# Editing a minibinder against a Desulfurococcaceae macro domain

A phenylalanine sits just ahead of a run of three glycines in a loop of the target, a macro domain-containing protein from Desulfurococcaceae. A helical minibinder of 77 residues lies across this loop. Every structure and binding effect described here is computed, not measured.

Target sequence: MKLVKNGIFINLVLGDLTEFKGDAIANPANRFLFMGGGVAGAIKKRGGKEIEDEARKYAPIEIGQAIVTGAGKLRCKAVIHAPTVEVPGGSSNQSYVYKATLAALKLAKERGFKSIAFPLMGTGVGGLSLEESIEAMVKAFQEAGQGLELYIYVLNREAFERVIEKLRKSGWSEKF

Starting binder: MEEMSEEEKREELMRLLMRLIRLYEKAKAKYGDDEKLRKVFESFDRFMARVQKNFDPNEEDFDIIYDFLDMFEYLLQ

Here is the predicted structure of the unmutated complex.
Amino acid sequence: MKLVKNGIFINLVLGDLTEFKGDAIANPANRFLFMGGGVAGAIKKRGGKEIEDEARKYAPIEIGQAIVTGAGKLRCKAVIHAPTVEVPGGSSNQSYVYKATLAALKLAKERGFKSIAFPLMGTGVGGLSLEESIEAMVKAFQEAGQGLELYIYVLNREAFERVIEKLRKSGWSEKF
Amino acid sequence: MEEMSEEEKREELMRLLMRLIRLYEKAKAKYGDDEKLRKVFESFDRFMARVQKNFDPNEEDFDIIYDFLDMFEYLLQ
Repeated sequence: MKLVKNGIFINLVLGDLTEFKGDAIANPANRFLFMGGGVAGAIKKRGGKEIEDEARKYAPIEIGQAIVTGAGKLRCKAVIHAPTVEVPGGSSNQSYVYKATLAALKLAKERGFKSIAFPLMGTGVGGLSLEESIEAMVKAFQEAGQGLELYIYVLNREAFERVIEKLRKSGWSEKF
Repeated sequence: MEEMSEEEKREELMRLLMRLIRLYEKAKAKYGDDEKLRKVFESFDRFMARVQKNFDPNEEDFDIIYDFLDMFEYLLQ
């Protein structure tokens, strides 16, 4: 499903982020870049330990910074690691999600990537509702998303429908 | 039958927590004075206090356990 607001397009996908075939996927990281659970764990499981080993060379990084690694066995070209929590088990907030999303977008452009796919940043362990996550993410998309093919991956249908509703209430329109 | 029963989930959580505590003790012994890791050890302590007080695991608790397992295993290799 494709949605638009102020000339920024989002491709909302019901599916597994680790199967994305475009240029980059975003990892909602911790500052120490350990990839044990959640989305980071799924990325490592599918892509291989070498993703984490490469990322760890940059650690620690701060909220609002991002780094890029290879994608190992993933079908995309790269993983962009952007912290949404300070430490393993830590809480997130909308400011962290906004800063992480913005950093990932800027780094994707800097590296010449044409596409980037995101999970719902800061949800799960990070503690944000999906609505809070989407609100922060699309704020960053509106600011720095120009020139990128933007994707949001959601695993289950109930969450997918809630994201659609949140986007519509936030002024996003379905594009044919 | 894709789902574990509540008792099976509690048993699995206990097994993972016991393994995690052993790794934590080793990591703390080796790196307990490392200021870069102080907040990580504090976060683990807060997590364990919460789990011990209200032992009612959810999907997020398993994700947190896997995050700490990965970290401590990495530090101890």

Edited positions belong to the binder. Each mutant is compared with the parent, the best design so far.

## S to V at position 43 and M to A at position 71

Binder S43 hydrogen-bonds to the backbone of target P88, and M71 packs on target F34 and P88. Swapping in both edits yields a stronger predicted binder, which becomes the parent.

V43 packs on target V87 and G89, A71 keeps F34, and binder Y74 gains a hydrogen bond to target D53. Valine plausibly suits this nonpolar loop and alanine may allow a closer fit, but their contributions are not separated.

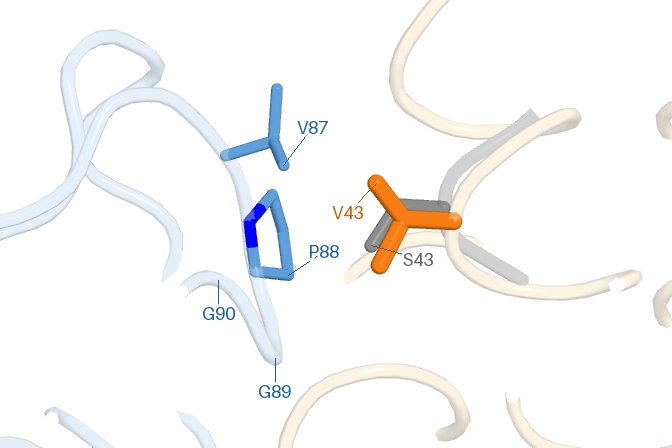
S to V at position 43 beside target V87, P88, G89 and G90, with the old side chain gray, the new one orange and target residues blue. Throughout, dashed lines are the polar contacts of just the one model drawn; some don't hold up in repeat predictions, and the text doesn't count them.

## K to M at position 36 and D to N at position 70

Binder K36 grazes target F32. D70 hydrogen-bonds to the backbone of target M35 and forms a salt bridge with K44, but lies near the like charge of E52. Predicted affinity improves, and both edits are carried forward.

M36 packs on target P60, while N70 hydrogen-bonds to both K44 and E52. A neutral amide can serve these opposite charges without repelling either, though the new packing may also account for the gain.

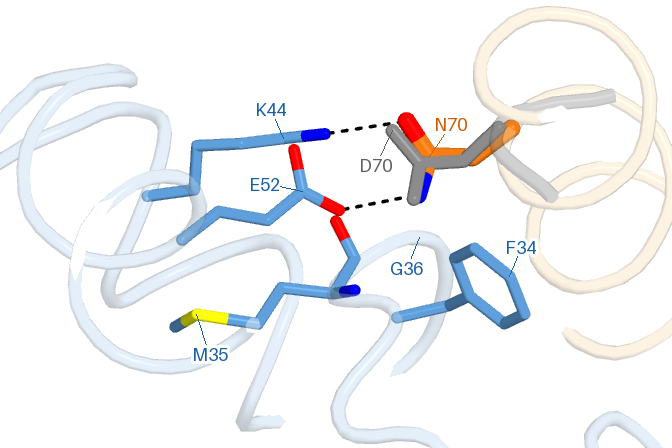
D to N at position 70 with target F34, M35, G36, K44 and E52.

## K to A at position 53

Binder K53, in the second helix, has no steady target contact. The edit leaves modelled binding about as it is, and the parent stays. Alanine makes no contact either, so the lysine seems dispensable.

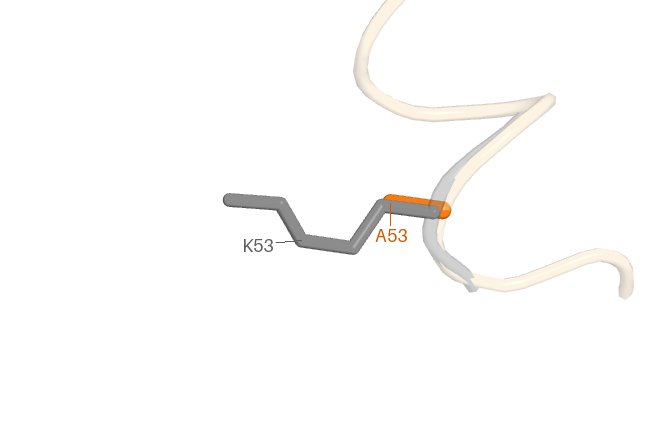
K to A at position 53, with no target residue near enough to draw.

## F to H at position 44

Binder F44 also lies in the second helix without a lasting target contact. Swapping in histidine gives a stronger predicted binder and a new parent. H44 likewise stays off the target, so contacts do not explain the gain.

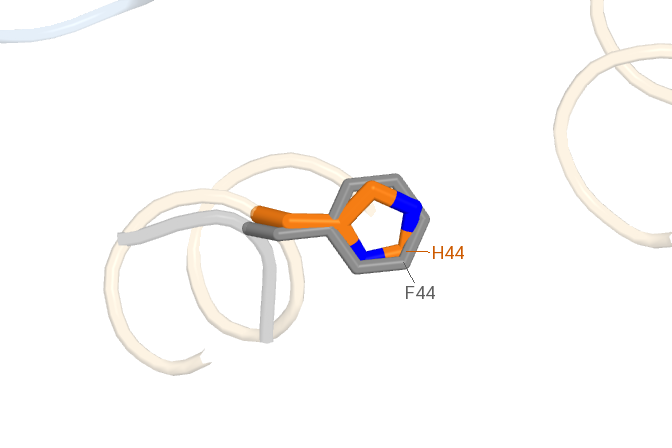
F to H at position 44, with no target residue in drawing range.

## E to V at position 60

Binder E60, in a loop, packs on target G124. Computed affinity improves, and the edit is kept. V60 has no steady contact, so the G124 packing appears unnecessary, but the source of the benefit is unclear.

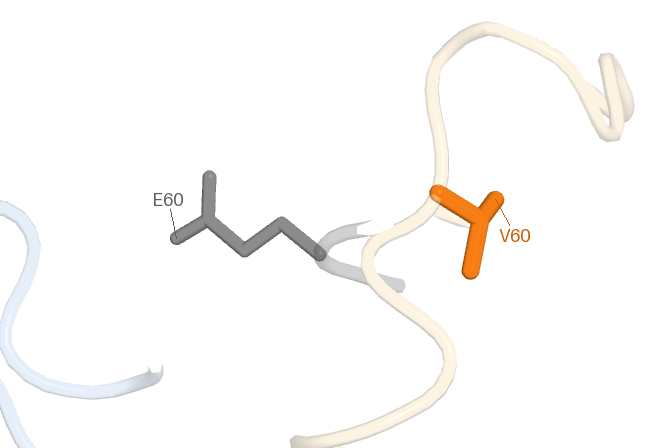
E to V at position 60, with the old binder laid onto the new pose and no target residue near enough to draw.

## R to K at position 38 and D to E at position 56

Neither binder residue touches the target consistently. The pair leaves predicted binding much the same and is not kept. Both replacements preserve charge and remain off the interface, which fits this result.

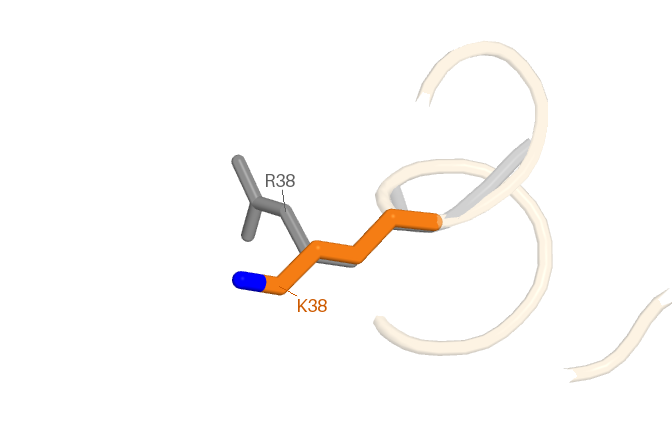
R to K at position 38, with no target residue nearby to draw.

## Y to F at position 66

Binder Y66 only brushes target G36 and G37. Swapping in phenylalanine is expected to leave an about equally good binder, and the parent stands. F66 brushes the same glycines, suggesting the hydroxyl adds little. Binder Q77 gains a hydrogen bond to target K49 without evident benefit.

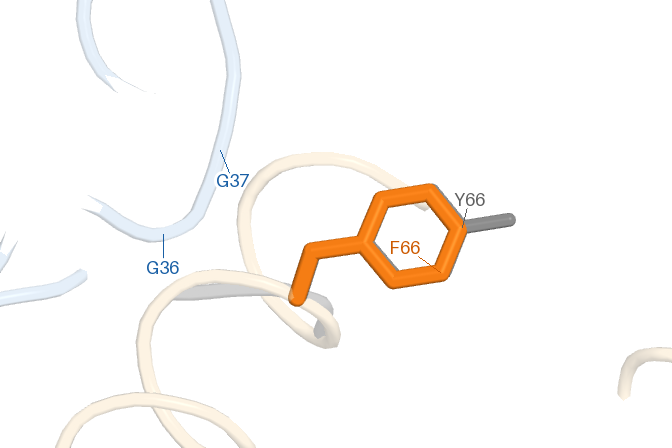
Y to F at position 66 beside target G36 and G37.

## V to M at position 40 and Q to E at position 77

Binder V40 packs on target F32, V87 and P88, and the terminal Q77 lightly touches target K49. Predicted affinity is severely compromised, so the parent stays.

The pose shifts, M40 retains only V87, and E77 has no steady contact. Binder M36 leaves target P60, and binder L37 leaves target F32. This mutant alone cannot show which edit is responsible.

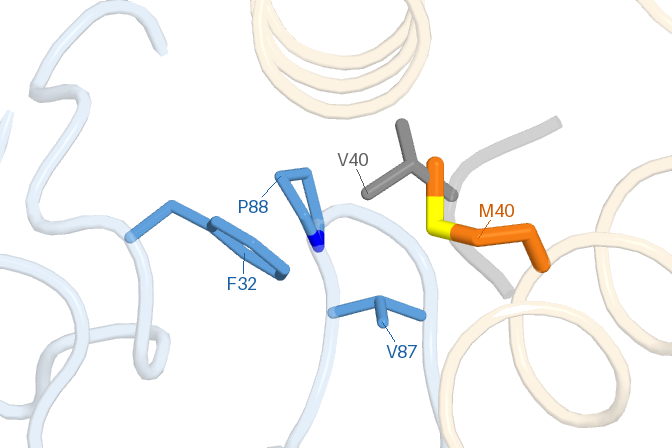
V to M at position 40 with target F32, V87 and P88.

## Q to E at position 77

Here binder Q77, with its light touch on target K49, changes alone. The edit greatly weakens modelled binding and is dropped.

Glutamate might be expected to pair with lysine, yet E77 finds no steady partner. The binder shifts, again losing its packing on target P60 and the contact of its L37 with target F32. Repulsion from target E52 and D53 is conceivable, but no contact demonstrates it.

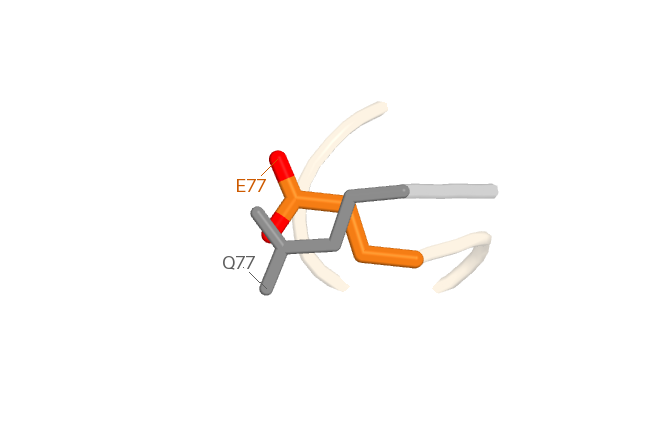
Q to E at position 77, with the old binder laid onto the new pose and no target residue close enough to draw.

## Y to L at position 74 and L to Q at position 75

Binder Y74 packs on target F34, E52 and R56 and hydrogen-bonds to D53, while L75 packs on F34. Swapping in this pair leaves a far weaker predicted binder, which is discarded.

No reliable pose emerges. Leucine lacks the ring and hydroxyl of tyrosine, and glutamine is a polar neighbor for F34, so either edit could undermine this patch.

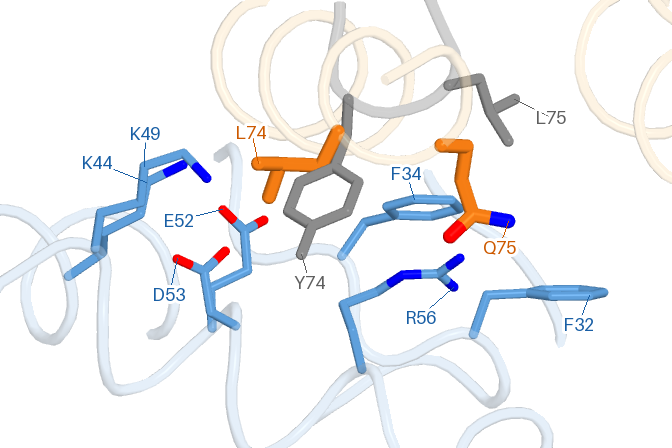
Y to L at position 74 and L to Q at position 75, laid onto the parent's pose near target F34, E52, D53 and R56.

## K to L at position 39 and D to S at position 67

Binder K39 forms a salt bridge with target E86 and packs on V87. D67 hydrogen-bonds to the backbones of target G37 and G89 and packs on P88. Computed affinity falls sharply, and the parent is retained.

The binder cannot be placed with confidence. Leucine cannot form the salt bridge, and serine is probably too short to span both target loops. Either loss may matter.

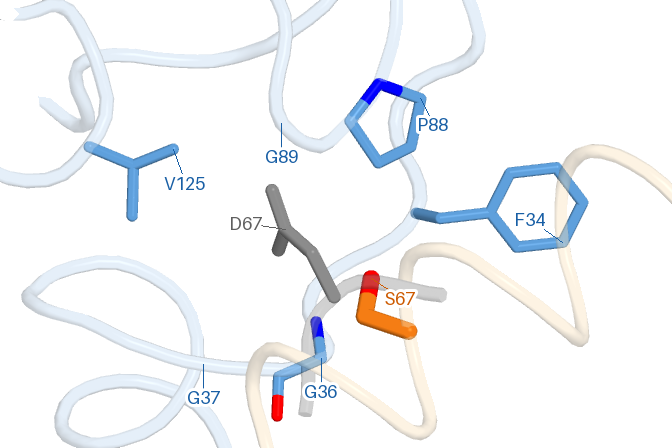
D to S at position 67 with target G36, G37, P88 and G89.

## D to N at position 67 and L to M at position 75

Binder D67 links the backbones of target G37 and G89, and L75 rests on target F34. These edits greatly weaken predicted binding and are not kept.

The pose is again uncertain. Asparagine matches aspartate in size but lacks the charge and second oxygen that suit backbone NH groups. A need for carboxylate would fit both mutants at position 67, though each carries another edit.

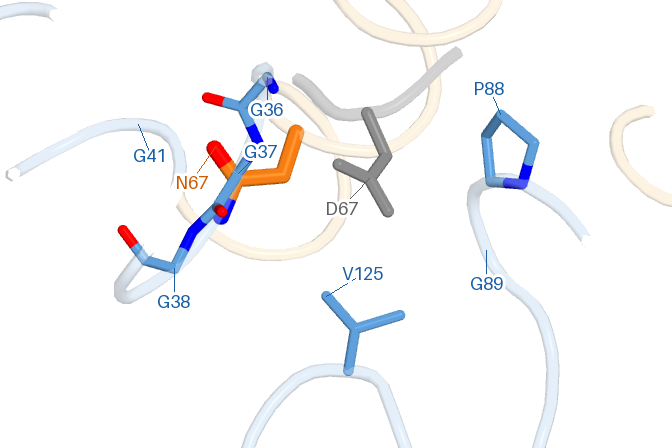
D to N at position 67, laid onto the parent's pose among target G36, G37, G38, P88 and G89.

## V to M at position 40

Binder V40, seated against target F32, V87 and P88, now changes alone. Swapping in methionine leaves a much weaker predicted binder, and the parent stands.

M40 holds only V87, and the shifted binder loses its packing on target P60. The longer side chain probably cannot fit where compact valine does. Either edit of the earlier pair at positions 40 and 77 thus suffices for a large predicted loss.

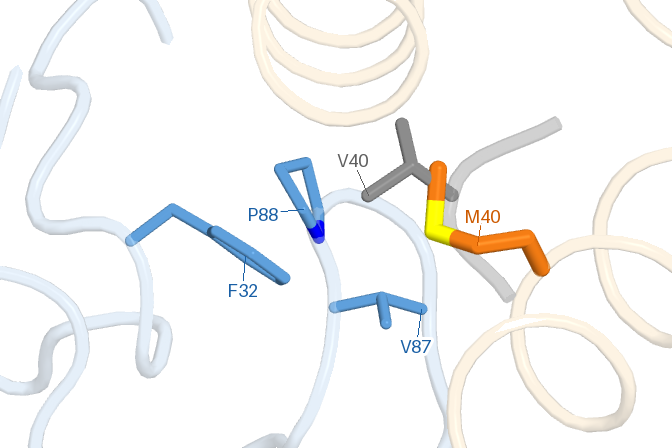
V to M at position 40 beside target F32, V87 and P88.

## D to E at position 61 and L to V at position 75

Binder D61 grazes target G124 and V125, and L75 packs on target F34. Modelled affinity is heavily compromised, so neither edit is kept.

E61 has no steady contact, while V75 still meets F34. Binder M36, L37 and K39 lose their packing on target P60, F32 and V87, respectively. Shorter valine may seat the helix differently, but the cause is not isolated.

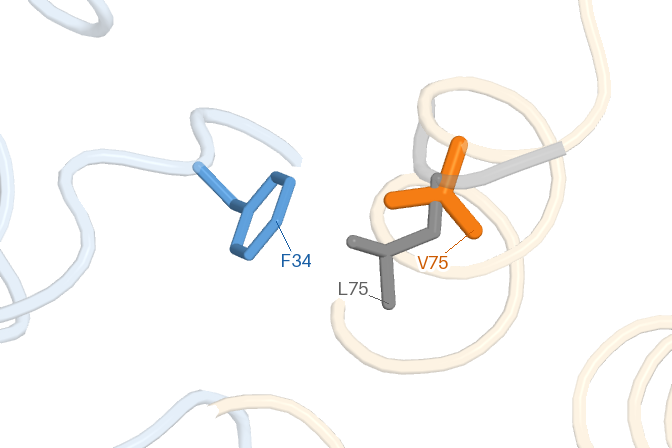
L to V at position 75 beside target F34.

## D to S at position 61 and Y to L at position 66

Binder D61 lies at the edge of target G124 and V125, and Y66 skims target G36 and G37. The pair leaves predicted binding about as it is, and the parent stays.

S61 makes no steady contact, and L66 skims the same glycines. Neither the acid at position 61 nor the ring at position 66 appears essential.

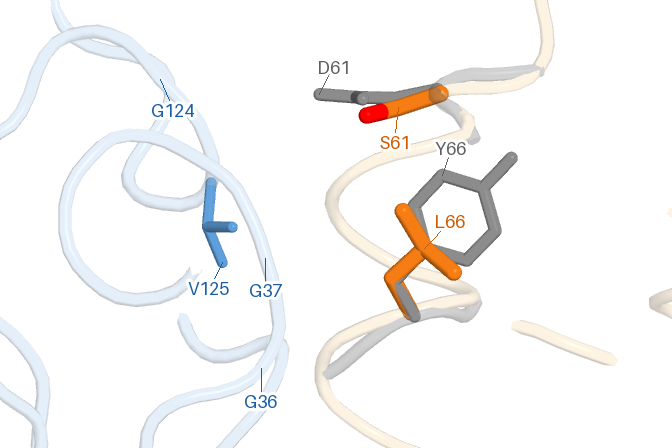
Y to L at position 66 and D to S at position 61, with target G36, G37, G124 and V125.

## D to W at position 61 and Y to K at position 74

Binder D61 touches the target only lightly, whereas Y74 engages target F34, E52, D53 and R56. Swapping in both edits gives a far weaker predicted binder, which is set aside.

No dependable pose is found. Loss of the tyrosine would fit both mutants at position 74, although bulky tryptophan could also interfere.

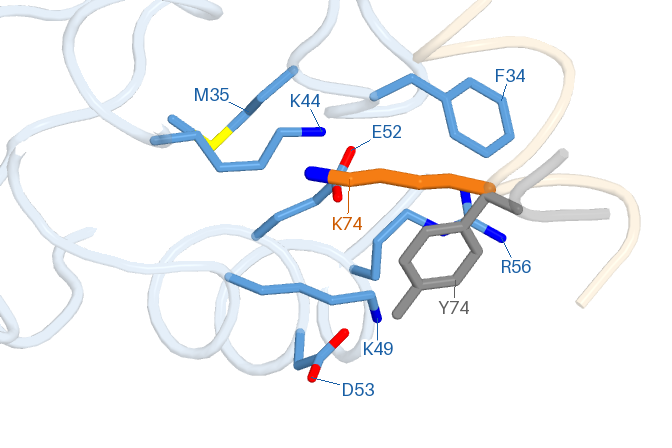
Y to K at position 74, laid onto the parent's pose near target F34, E52, D53 and R56.

## The final design and what the target favors

The best design carries K to M at position 36, S to V at position 43, F to H at position 44, E to V at position 60, D to N at position 70 and M to A at position 71. It is predicted to bind far better than the start, with a confidently modelled interface.

Final binder: MEEMSEEEKREELMRLLMRLIRLYEKAKAKYGDDEMLRKVFEVHDRFMARVQKNFDPNEVDFDIIYDFLNAFEYLLQ

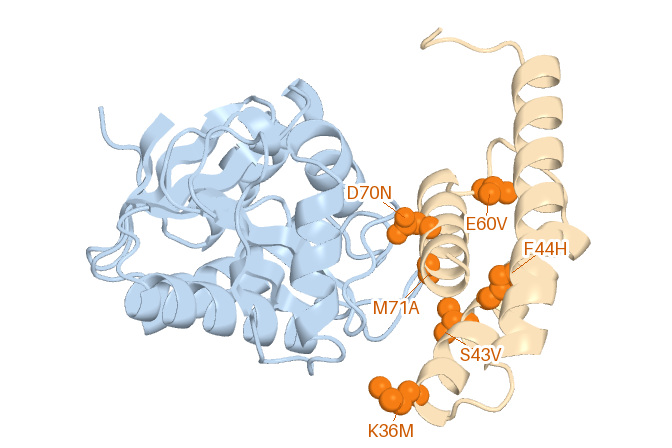
The final complex, with the target pale blue, the binder pale orange and side chains that differ from the start as orange spheres.

The predictions favor nonpolar packing from the binder's second helix: M36 on target P60, L37 on target F32, and compact V40 and V43 against target V87. Binder K39 supplies a positive charge for target E86.

In the third helix, they favor aspartates at positions 63 and 67 facing the target's glycine backbones, and a neutral amide at position 70 between target K44 and E52. Target F34 is met by small A71, aromatic Y74 and aliphatic L75, with the tyrosine also bonding to target D53. These preferences rest on modelled contacts and paired edits. Binder H44 and V60 each help in the predictions without steady contact, while positions 38, 53, 56 and 66 tolerate the changes tried.

The clearest edits to avoid are methionine at position 40 and glutamate at position 77. Replacing binder K39, D67, Y74 or L75 also looks risky, since every such mutant is predicted to bind far more weakly, though always alongside a second edit.